A nanobody against a DUF433 protein, mutation by mutation

Our target was a DUF433 domain-containing protein from the Bacteroidota/Chlorobiota group, possibly just one domain of it. The site combined a helical surface with neighbouring loops, including a stretch near the N-terminus. All the structures and binding outcomes here came from computation, and none from measurement.

The target sequence was: METSTEYKYIVKRADNKEPIIQGSRISVRDIIEQWKLGMSPEEIPNAFPHITLAQIFEALSYYQDNKDEIESFIEKNRVPERLIGTSLS

The starting binder, a 121-residue nanobody, was: QVQLVESGGGSVQAGGSLRLSCAASGVTSGINFMGWFRQAPGKQREFVAAISVGGGRTYYADSVKGRFTITRDNAKNTMYLQMDSLKPEDTAVYYCNAMYLYPGGGLEQYWGQGTQVTVSS

Structure prediction before any mutation:
Amino acid sequence: METSTEYKYIVKRADNKEPIIQGSRISVRDIIEQWKLGMSPEEIPNAFPHITLAQIFEALSYYQDNKDEIESFIEKNRVPERLIGTSLS
Amino acid sequence: QVQLVESGGGSVQAGGSLRLSCAASGVTSGINFMGWFRQAPGKQREFVAAISVGGGRTYYADSVKGRFTITRDNAKNTMYLQMDSLKPEDTAVYYCNAMYLYPGGGLEQYWGQGTQVTVSS
């Protein structure tokens, strides 16, 4: 069962408690990783066409309030650099 | 160091209008977006509207689209939220928000103190 957060569009997955955009498989981590690669908030929807900029703003705000949580998910899921250039899908 | 000063909140009857203002001061170079969130008692915080500082693009939550209009005066670092056709459901504290996006993936955000909007039936 998903659990709610302080933010309307951000919920935690039932299995691993990762914060995601409600109704999607796109995580706050996914959004933050795109931003860390140099994409602006306006460019991030290009990577996730069904995600609105409003949802991105909630994800950015969630991250600021919960940096340690999101950074932990980023580190657990980081692709080691030795694997870049192979299939990651 | 960014300071956000909100004004324009108050009480109106349903169907009425209010205009919120948010002036940014201090070190304001580097702000990428300004916007509004709101929170009613016992409810989750929700995004209302945002405007890009450089591009003037605007974004709205579905619940306010067509009723609220966000604008910005770039020269004054001030944004405005025109709220028309107000409903009792719009009753909340409205918070001004500004976001800095640092190179290398850092994020900083700043909040105003909030301004109360009350819509009576």
């Amino acid at each position: 069962m998903e659990t709610s957060t302080e933010y309307k569009y951000i919920v935690k997955r039932a299995d691993n408690k990762e914060p995601i955009i409600q109704g999607s498989r796109i995580s706050v981590r996914d959004i933050i990783e795109q931003w860390k690669l140099g994409m602006s908030p306006e460019e991030i929807p290009n990577a996730f066409p069904h995600i609105t900029l409003a949802q991105i703003f909630e994800a950015l705000s969630y991250y600021q309030d919960n940096k340690d949580e999101i950074e932990s998910f980023i580190e657990k899921n980081r692709v080691p650099e030795r694997l870049i250039g192979t299939s990651l899908s | 160091q960014v300071q956000l000063v909100e004004s324009g909140g108050g009480s109106v009857q349903a169907g009425g209008s209010l205009r919120l203002s948010c002036a940014a001061s201090g070190v304001t170079s580097g702000i990428n977006f300004m916007g509004w969130f709101r929170q009613a008692p016992g409810k989750q915080r929700e995004f209302v509207a945002a405007i890009s500082v450089g591009g003037g693009r605007t974004y709205y939550a579905d619940s306010v689209k067509g009723r609220f209009t966000i604008t910005r005066d770039n020269a004054k670092n001030t944004m405005y939220l025109q709220m028309d056709s107000l409903k009792p459901e719009d009753t909340a504290v409205y918070y001004c928000n500004a976001m800095y996006l640092y190179p290398g993936g850092g994020l900083e955000q700043y909040w105003g103190q909030g301004t109360q909007v009350t819509v009576s039936s």

Numbering ran sequentially along each chain, with no antibody scheme. In the starting model, the binder's framework residues Gln44, Arg45 and Glu46 held the target's Thr5 to Lys8, while its Phe37 and Phe47 lay against a helix. Its three variable loops, CDR1 to CDR3, completed the interface. A script chose the mutations, and each mutant was made from, and compared with, the current lead.

Changing arginine 57 to histidine in CDR2, with leucine 107 to tyrosine in CDR3, was expected to weaken binding greatly. Arg57 had only brushed the target's Glu42, whereas Leu107 had rested against its Trp35, Leu60 and Gln64. The mutant could not be placed reliably. Tyrosine may have been too bulky, but the two effects could not be separated.

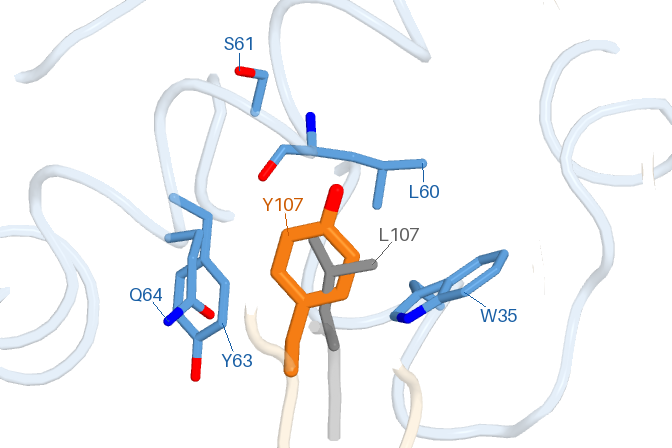
Leucine 107 to tyrosine near the target's Trp35, Leu60 and Gln64, with the old side chain gray, the new one orange and target residues blue. These views use one predicted model apiece and draw its polar contacts as dashes; a bond that most other predictions lack is treated as absent in the text.

Glutamate 108 to phenylalanine, in CDR3, likely favored complex formation, and this mutant became the current lead. The glutamate had hardly reached the target's Gln64, and the phenylalanine hydrogen-bonded to it through its backbone. Since the ring cannot make that bond, the mutation perhaps helped by repositioning the loop or removing a negative charge.

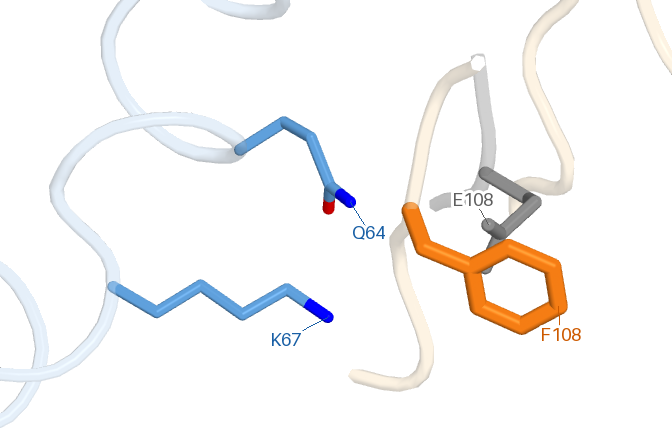
Glutamate 108 to phenylalanine beside the target's Gln64 and Lys67.

Under glutamine 109 to glutamate, also in CDR3, predicted affinity went down sharply. Gln109 had hydrogen-bonded to the target's Ser61, both backbone and side chain, and to its Asp65. No dependable complex emerged for the mutant. Glutamate keeps the shape but cannot donate hydrogen bonds, and its charge probably repelled Asp65.

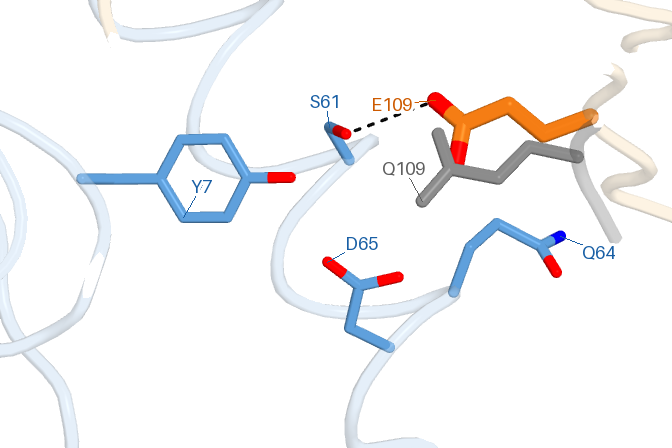
Glutamine 109 to glutamate near the target's Ser61, Gln64 and Asp65.

For proline 103 to serine with glycine 105 to serine, both in CDR3, predicted binding was higher, and we carried both forward. Pro103 had grazed the target's Lys36, and Gly105 its Trp35, Lys36 and Tyr63. Ser103 remained marginal and Ser105 had no lasting partner, so the contacts did not explain the gain.

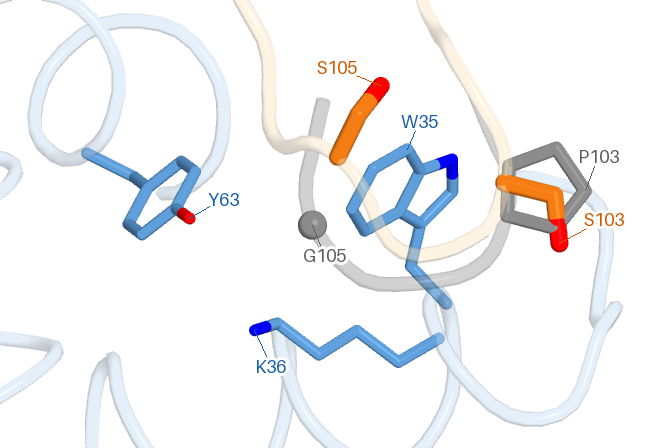
Proline 103 to serine and glycine 105 to serine near the target's Trp35, Lys36 and Tyr63.

Modelled engagement of the target by the leucine 107 to alanine mutant intensified, making it the current lead. Leucine had pressed against the target's Trp35, Leu60, Tyr63 and Gln64, with a backbone bond to Lys67, and alanine kept only light contacts. Although the binder's Phe47 lost a backbone bond to the target's Glu58, its Phe33, Tyr59 and Leu101 gained packing against the target's Trp35, Pro41 and Gln64, respectively. A smaller side chain may have let the rest of the interface settle.

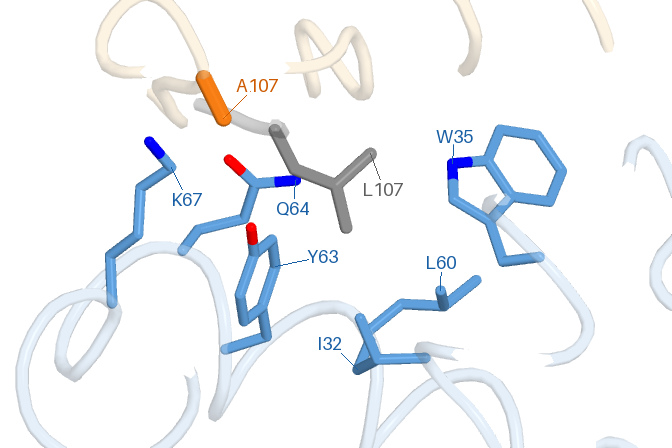
Leucine 107 to alanine among the target's Trp35, Leu60, Tyr63, Gln64 and Lys67.

Following tyrosine 59 to valine, in CDR2, the modelled complex was far less stable. The tyrosine had covered the target's Pro41, Glu42, Leu53 and Phe57 and hydrogen-bonded to Glu42. Valine reached only Leu53 and Phe57, and the binder's Phe33 and Leu101 lost their recent gains. New contacts from its Phe47 and Ala107 did not compensate, suggesting that this patch needed a broad side chain.

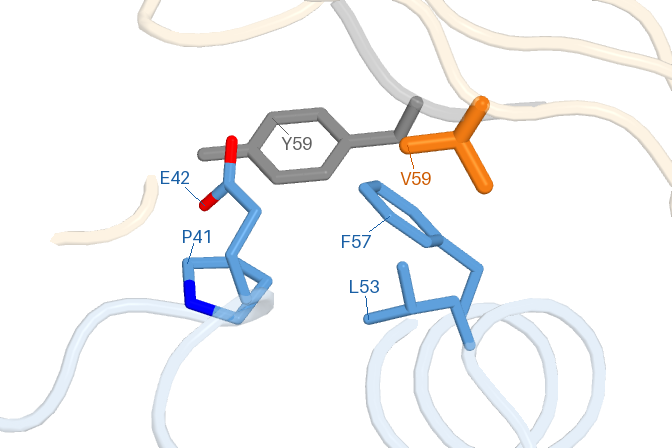
Tyrosine 59 to valine against the target's Pro41, Glu42, Leu53 and Phe57.

Alanine 50 to isoleucine in CDR2, with phenylalanine 108 to histidine, was expected to weaken binding severely. Ala50 had sat against the target's Phe57, and Phe108 had supplied the backbone bond to its Gln64. The mutant's position was left uncertain. A branched side chain could have crowded Phe57, though the histidine may also have contributed.

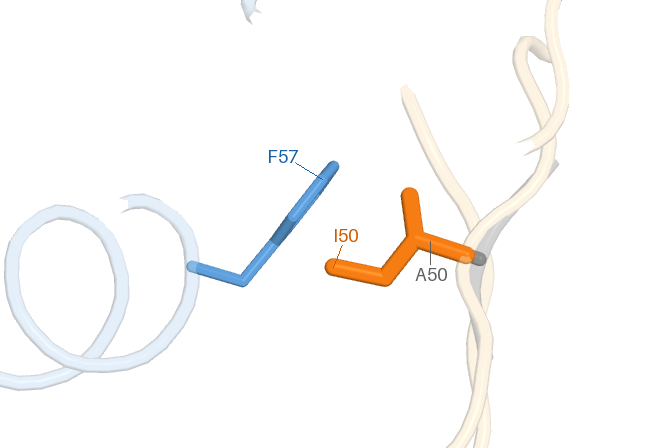
Alanine 50 to isoleucine beside the target's Phe57, overlaid on the earlier design's pose.

Phenylalanine 33 to leucine in CDR1, with arginine 57 to lysine, likely disfavored complex formation strongly. Lysine preserved the salt bridge that Arg57 now made with the target's Glu42. But where Phe33 had spanned the target's Trp35, Pro41 and Phe57, leucine only skimmed Phe57, and the binder's Leu101 also left Gln64. That pointed to the missing ring, without isolating it.

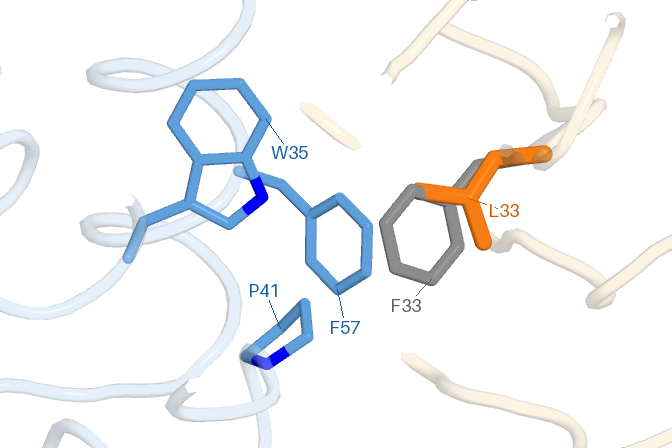
Phenylalanine 33 to leucine near the target's Trp35, Pro41 and Phe57.

Under tyrosine 59 to serine, computed affinity fell steeply. Serine made only faint contact with the target's Glu42, Leu53 and Phe57, the binder shifted, and its Phe33 and Leu101 again lost packing. A hydroxyl on so short a side chain apparently could not stand in for tyrosine.

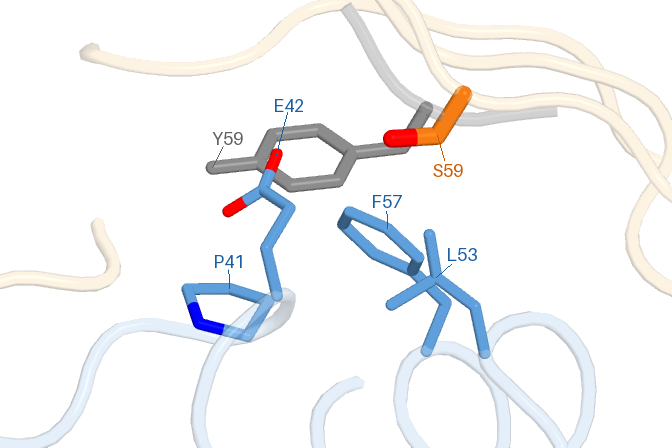
Tyrosine 59 to serine facing the target's Pro41, Glu42, Leu53 and Phe57.

For phenylalanine 33 to valine with phenylalanine 108 to tyrosine, predicted binding was much lower. Tyr108 retained the backbone bond to the target's Gln64, although the binder's Leu101 lost its packing there. Valine, like leucine, gave up the target's Trp35 and Pro41 and scarcely met Phe57, making position 33 the likelier cause.

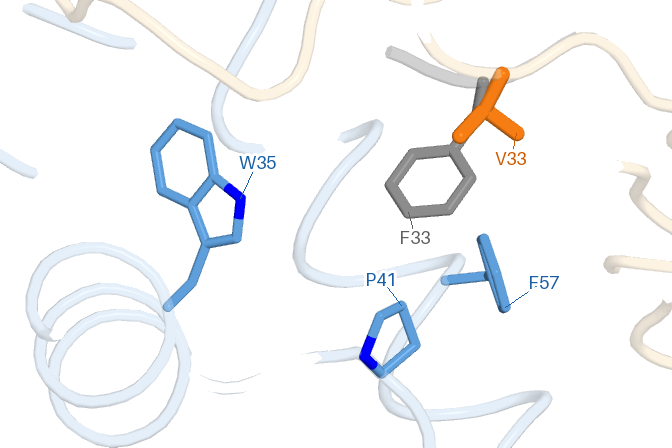
Phenylalanine 33 to valine near the target's Trp35, Pro41 and Phe57.

Predicted engagement by the methionine 99 to threonine mutant waned dramatically. This CDR3 methionine had lain against the target's Ser61, and without it no convincing arrangement was found. Short, branched and polar, threonine presumably could not fill the space that a long, flexible, hydrophobic chain had occupied.

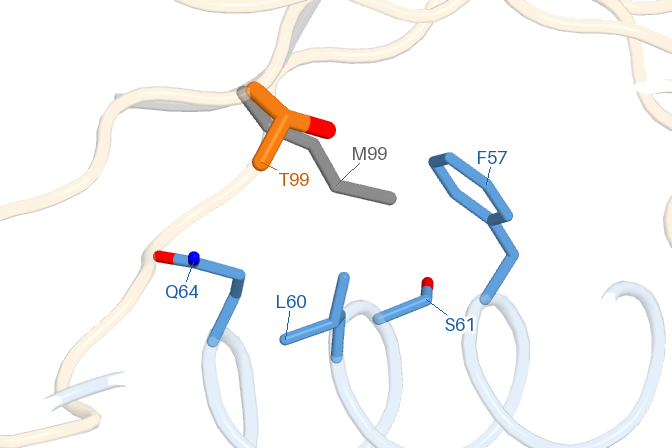
Methionine 99 to threonine near the target's Phe57, Leu60, Ser61 and Gln64, overlaid on the earlier design's pose.

Following methionine 99 to arginine with glutamine 109 to serine, the complex was predicted to be much less stable. Both original residues had contacted the target's Ser61, and the mutant had no trustworthy pose. Arginine may have buried a charge, and serine was probably too short to bridge Ser61 and Asp65. Either could have sufficed.

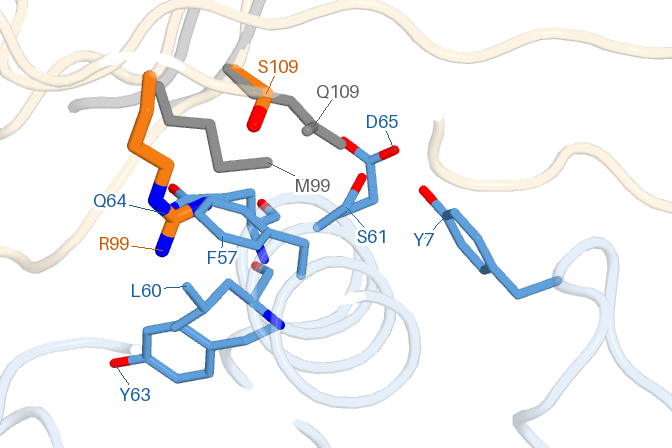
Methionine 99 to arginine and glutamine 109 to serine around the target's Phe57, Ser61, Gln64 and Asp65, overlaid on the earlier design's pose.

Tyrosine 59 to histidine, with tyrosine 100 to threonine in CDR3, was expected to weaken binding substantially. Tyr59 had covered the patch around the target's Leu53, and Tyr100 had made a backbone bond to its Gln64. This mutant also lacked a reliable placement. The smaller, more polar histidine ring may have suited the patch poorly, or threonine may have disturbed CDR3.

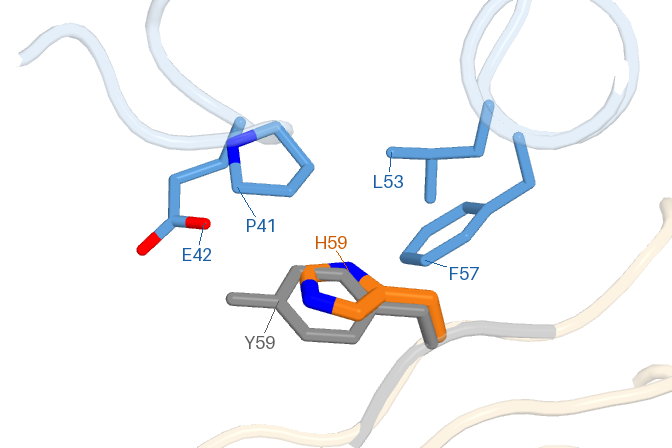
Tyrosine 59 to histidine by the target's Pro41, Glu42, Leu53 and Phe57, overlaid on the earlier design's pose.

Phenylalanine 33 to tryptophan likely disfavored complex formation. The larger ring kept the target's Pro41 but lost Trp35 and Phe57. The binder's Arg45 gained a salt bridge to the target's Glu6, and its Ala107 a backbone bond to Lys67, but these were not enough. Position 33 seemed to depend on fit as well as aromatic character.

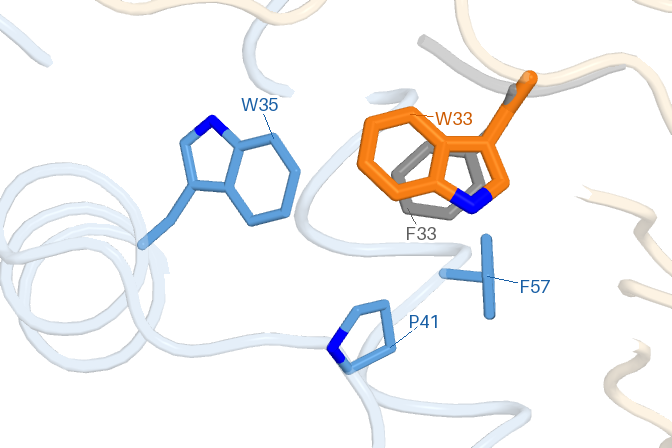
Phenylalanine 33 to tryptophan among the target's Trp35, Pro41 and Phe57.

Under alanine 50 to arginine, modelled affinity dropped heavily. Alanine's methyl group had met the target's Phe57, and with arginine the complex could not be modelled with confidence. Together with the isoleucine mutant, this suggested very little room there.

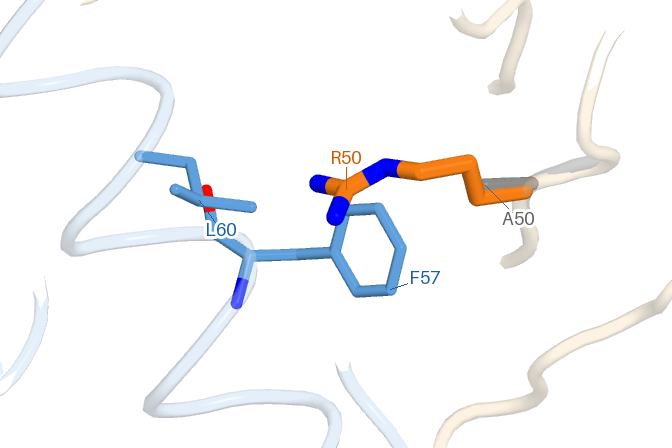
Alanine 50 to arginine near the target's Phe57 and Leu60, overlaid on the earlier design's pose.

For phenylalanine 108 to glutamate with glutamine 109 to histidine, computed binding was lower. Position 108 lost its backbone bond to the target's Gln64, and His109 bonded to Asp65 but abandoned Ser61 and Gln64. The binder's Leu101 also left Gln64, while its Asn32 reached the target's Trp35 and its Trp111 bonded to Asp65. Those gains apparently did not replace the hold on Ser61 and Gln64.

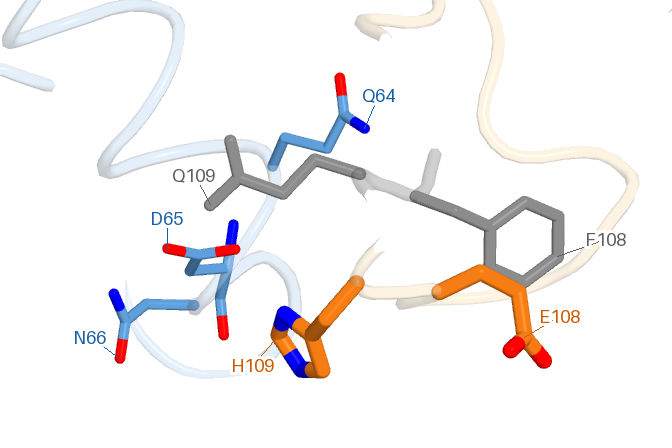
Phenylalanine 108 to glutamate and glutamine 109 to histidine near the target's Gln64, Asp65 and Asn66, with the old binder overlaid on the new pose.

With arginine 57 to threonine and serine 103 to proline, predicted engagement intensified, and this mutant became the current lead. Threonine gave up the salt bridge to the target's Glu42, while the restored proline lay against its Trp35 and Lys36, where serine had had no stable contact. The binder's Ala107 regained the backbone bond to Lys67, and its Phe33 left Trp35. Proline's rigid, nonpolar ring may have helped, but neither mutation was tested alone.

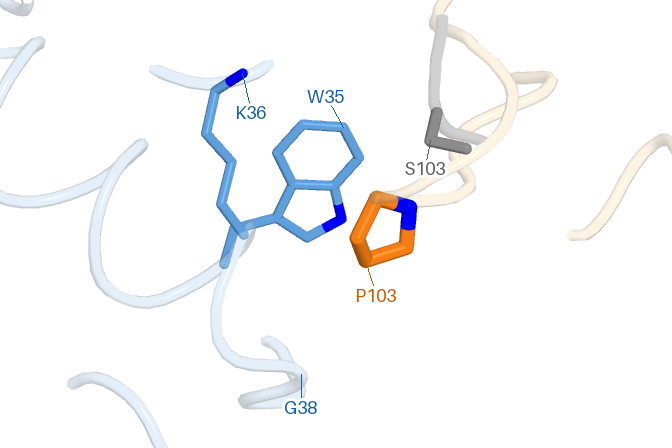
Serine 103 to proline beside the target's Trp35, Lys36 and Gly38, with the old binder overlaid on the new pose.

Following tyrosine 59 to phenylalanine, the modelled complex was about equally stable, so we kept tyrosine. The ring still covered the target's Glu42, Leu53 and Phe57, though the Pro41 contact and the hydrogen bond to Glu42 disappeared. Elsewhere, the binder's Phe47 and Ala107 gained contacts and its Gln109 lost a bond to Gln64. The ring evidently mattered more than the hydroxyl.

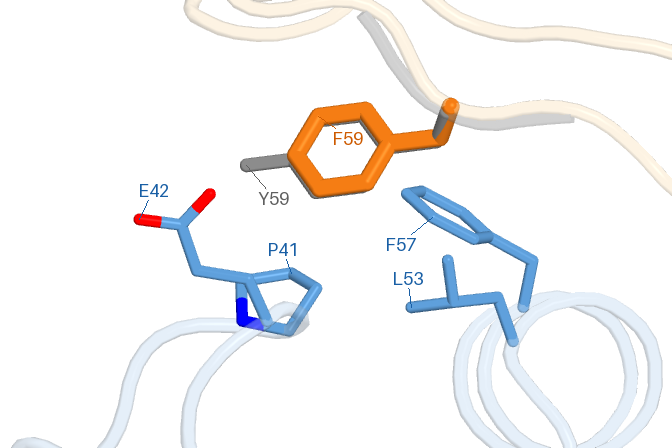
Tyrosine 59 to phenylalanine against the target's Pro41, Glu42, Leu53 and Phe57.

The best design overall carried arginine 57 to threonine, glycine 105 to serine, leucine 107 to alanine and glutamate 108 to phenylalanine. It was predicted to bind far better than the start, with a confidently modelled interface.

Its sequence was: QVQLVESGGGSVQAGGSLRLSCAASGVTSGINFMGWFRQAPGKQREFVAAISVGGGTTYYADSVKGRFTITRDNAKNTMYLQMDSLKPEDTAVYYCNAMYLYPGSGAFQYWGQGTQVTVSS

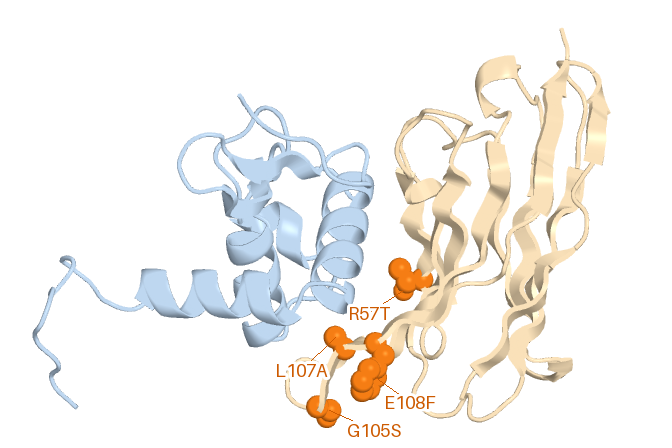
The whole final complex, with the target pale blue, the binder pale orange and side chains that differ from the start as orange spheres.

So what did this target want? Around its Pro41, Leu53 and Phe57, the predictions favored a binder with phenylalanine at 33, tyrosine or phenylalanine at 59, and a small alanine at 50. Along its Ser61 to Asp65, they favored methionine at 99, a neutral hydrogen-bonding glutamine at 109, and phenylalanine over glutamate at 108. Near its Trp35, the preferred design had Leu101 and Pro103 for packing and just an alanine at 107. The binder's framework contacts, from Phe37 and Gln44 to Phe47, persisted but were never varied. The predictions argued against short side chains at 59, smaller or larger ones at 33, bulk at 50 or 107, polar replacements at 99, and a negative charge facing the target's Asp65.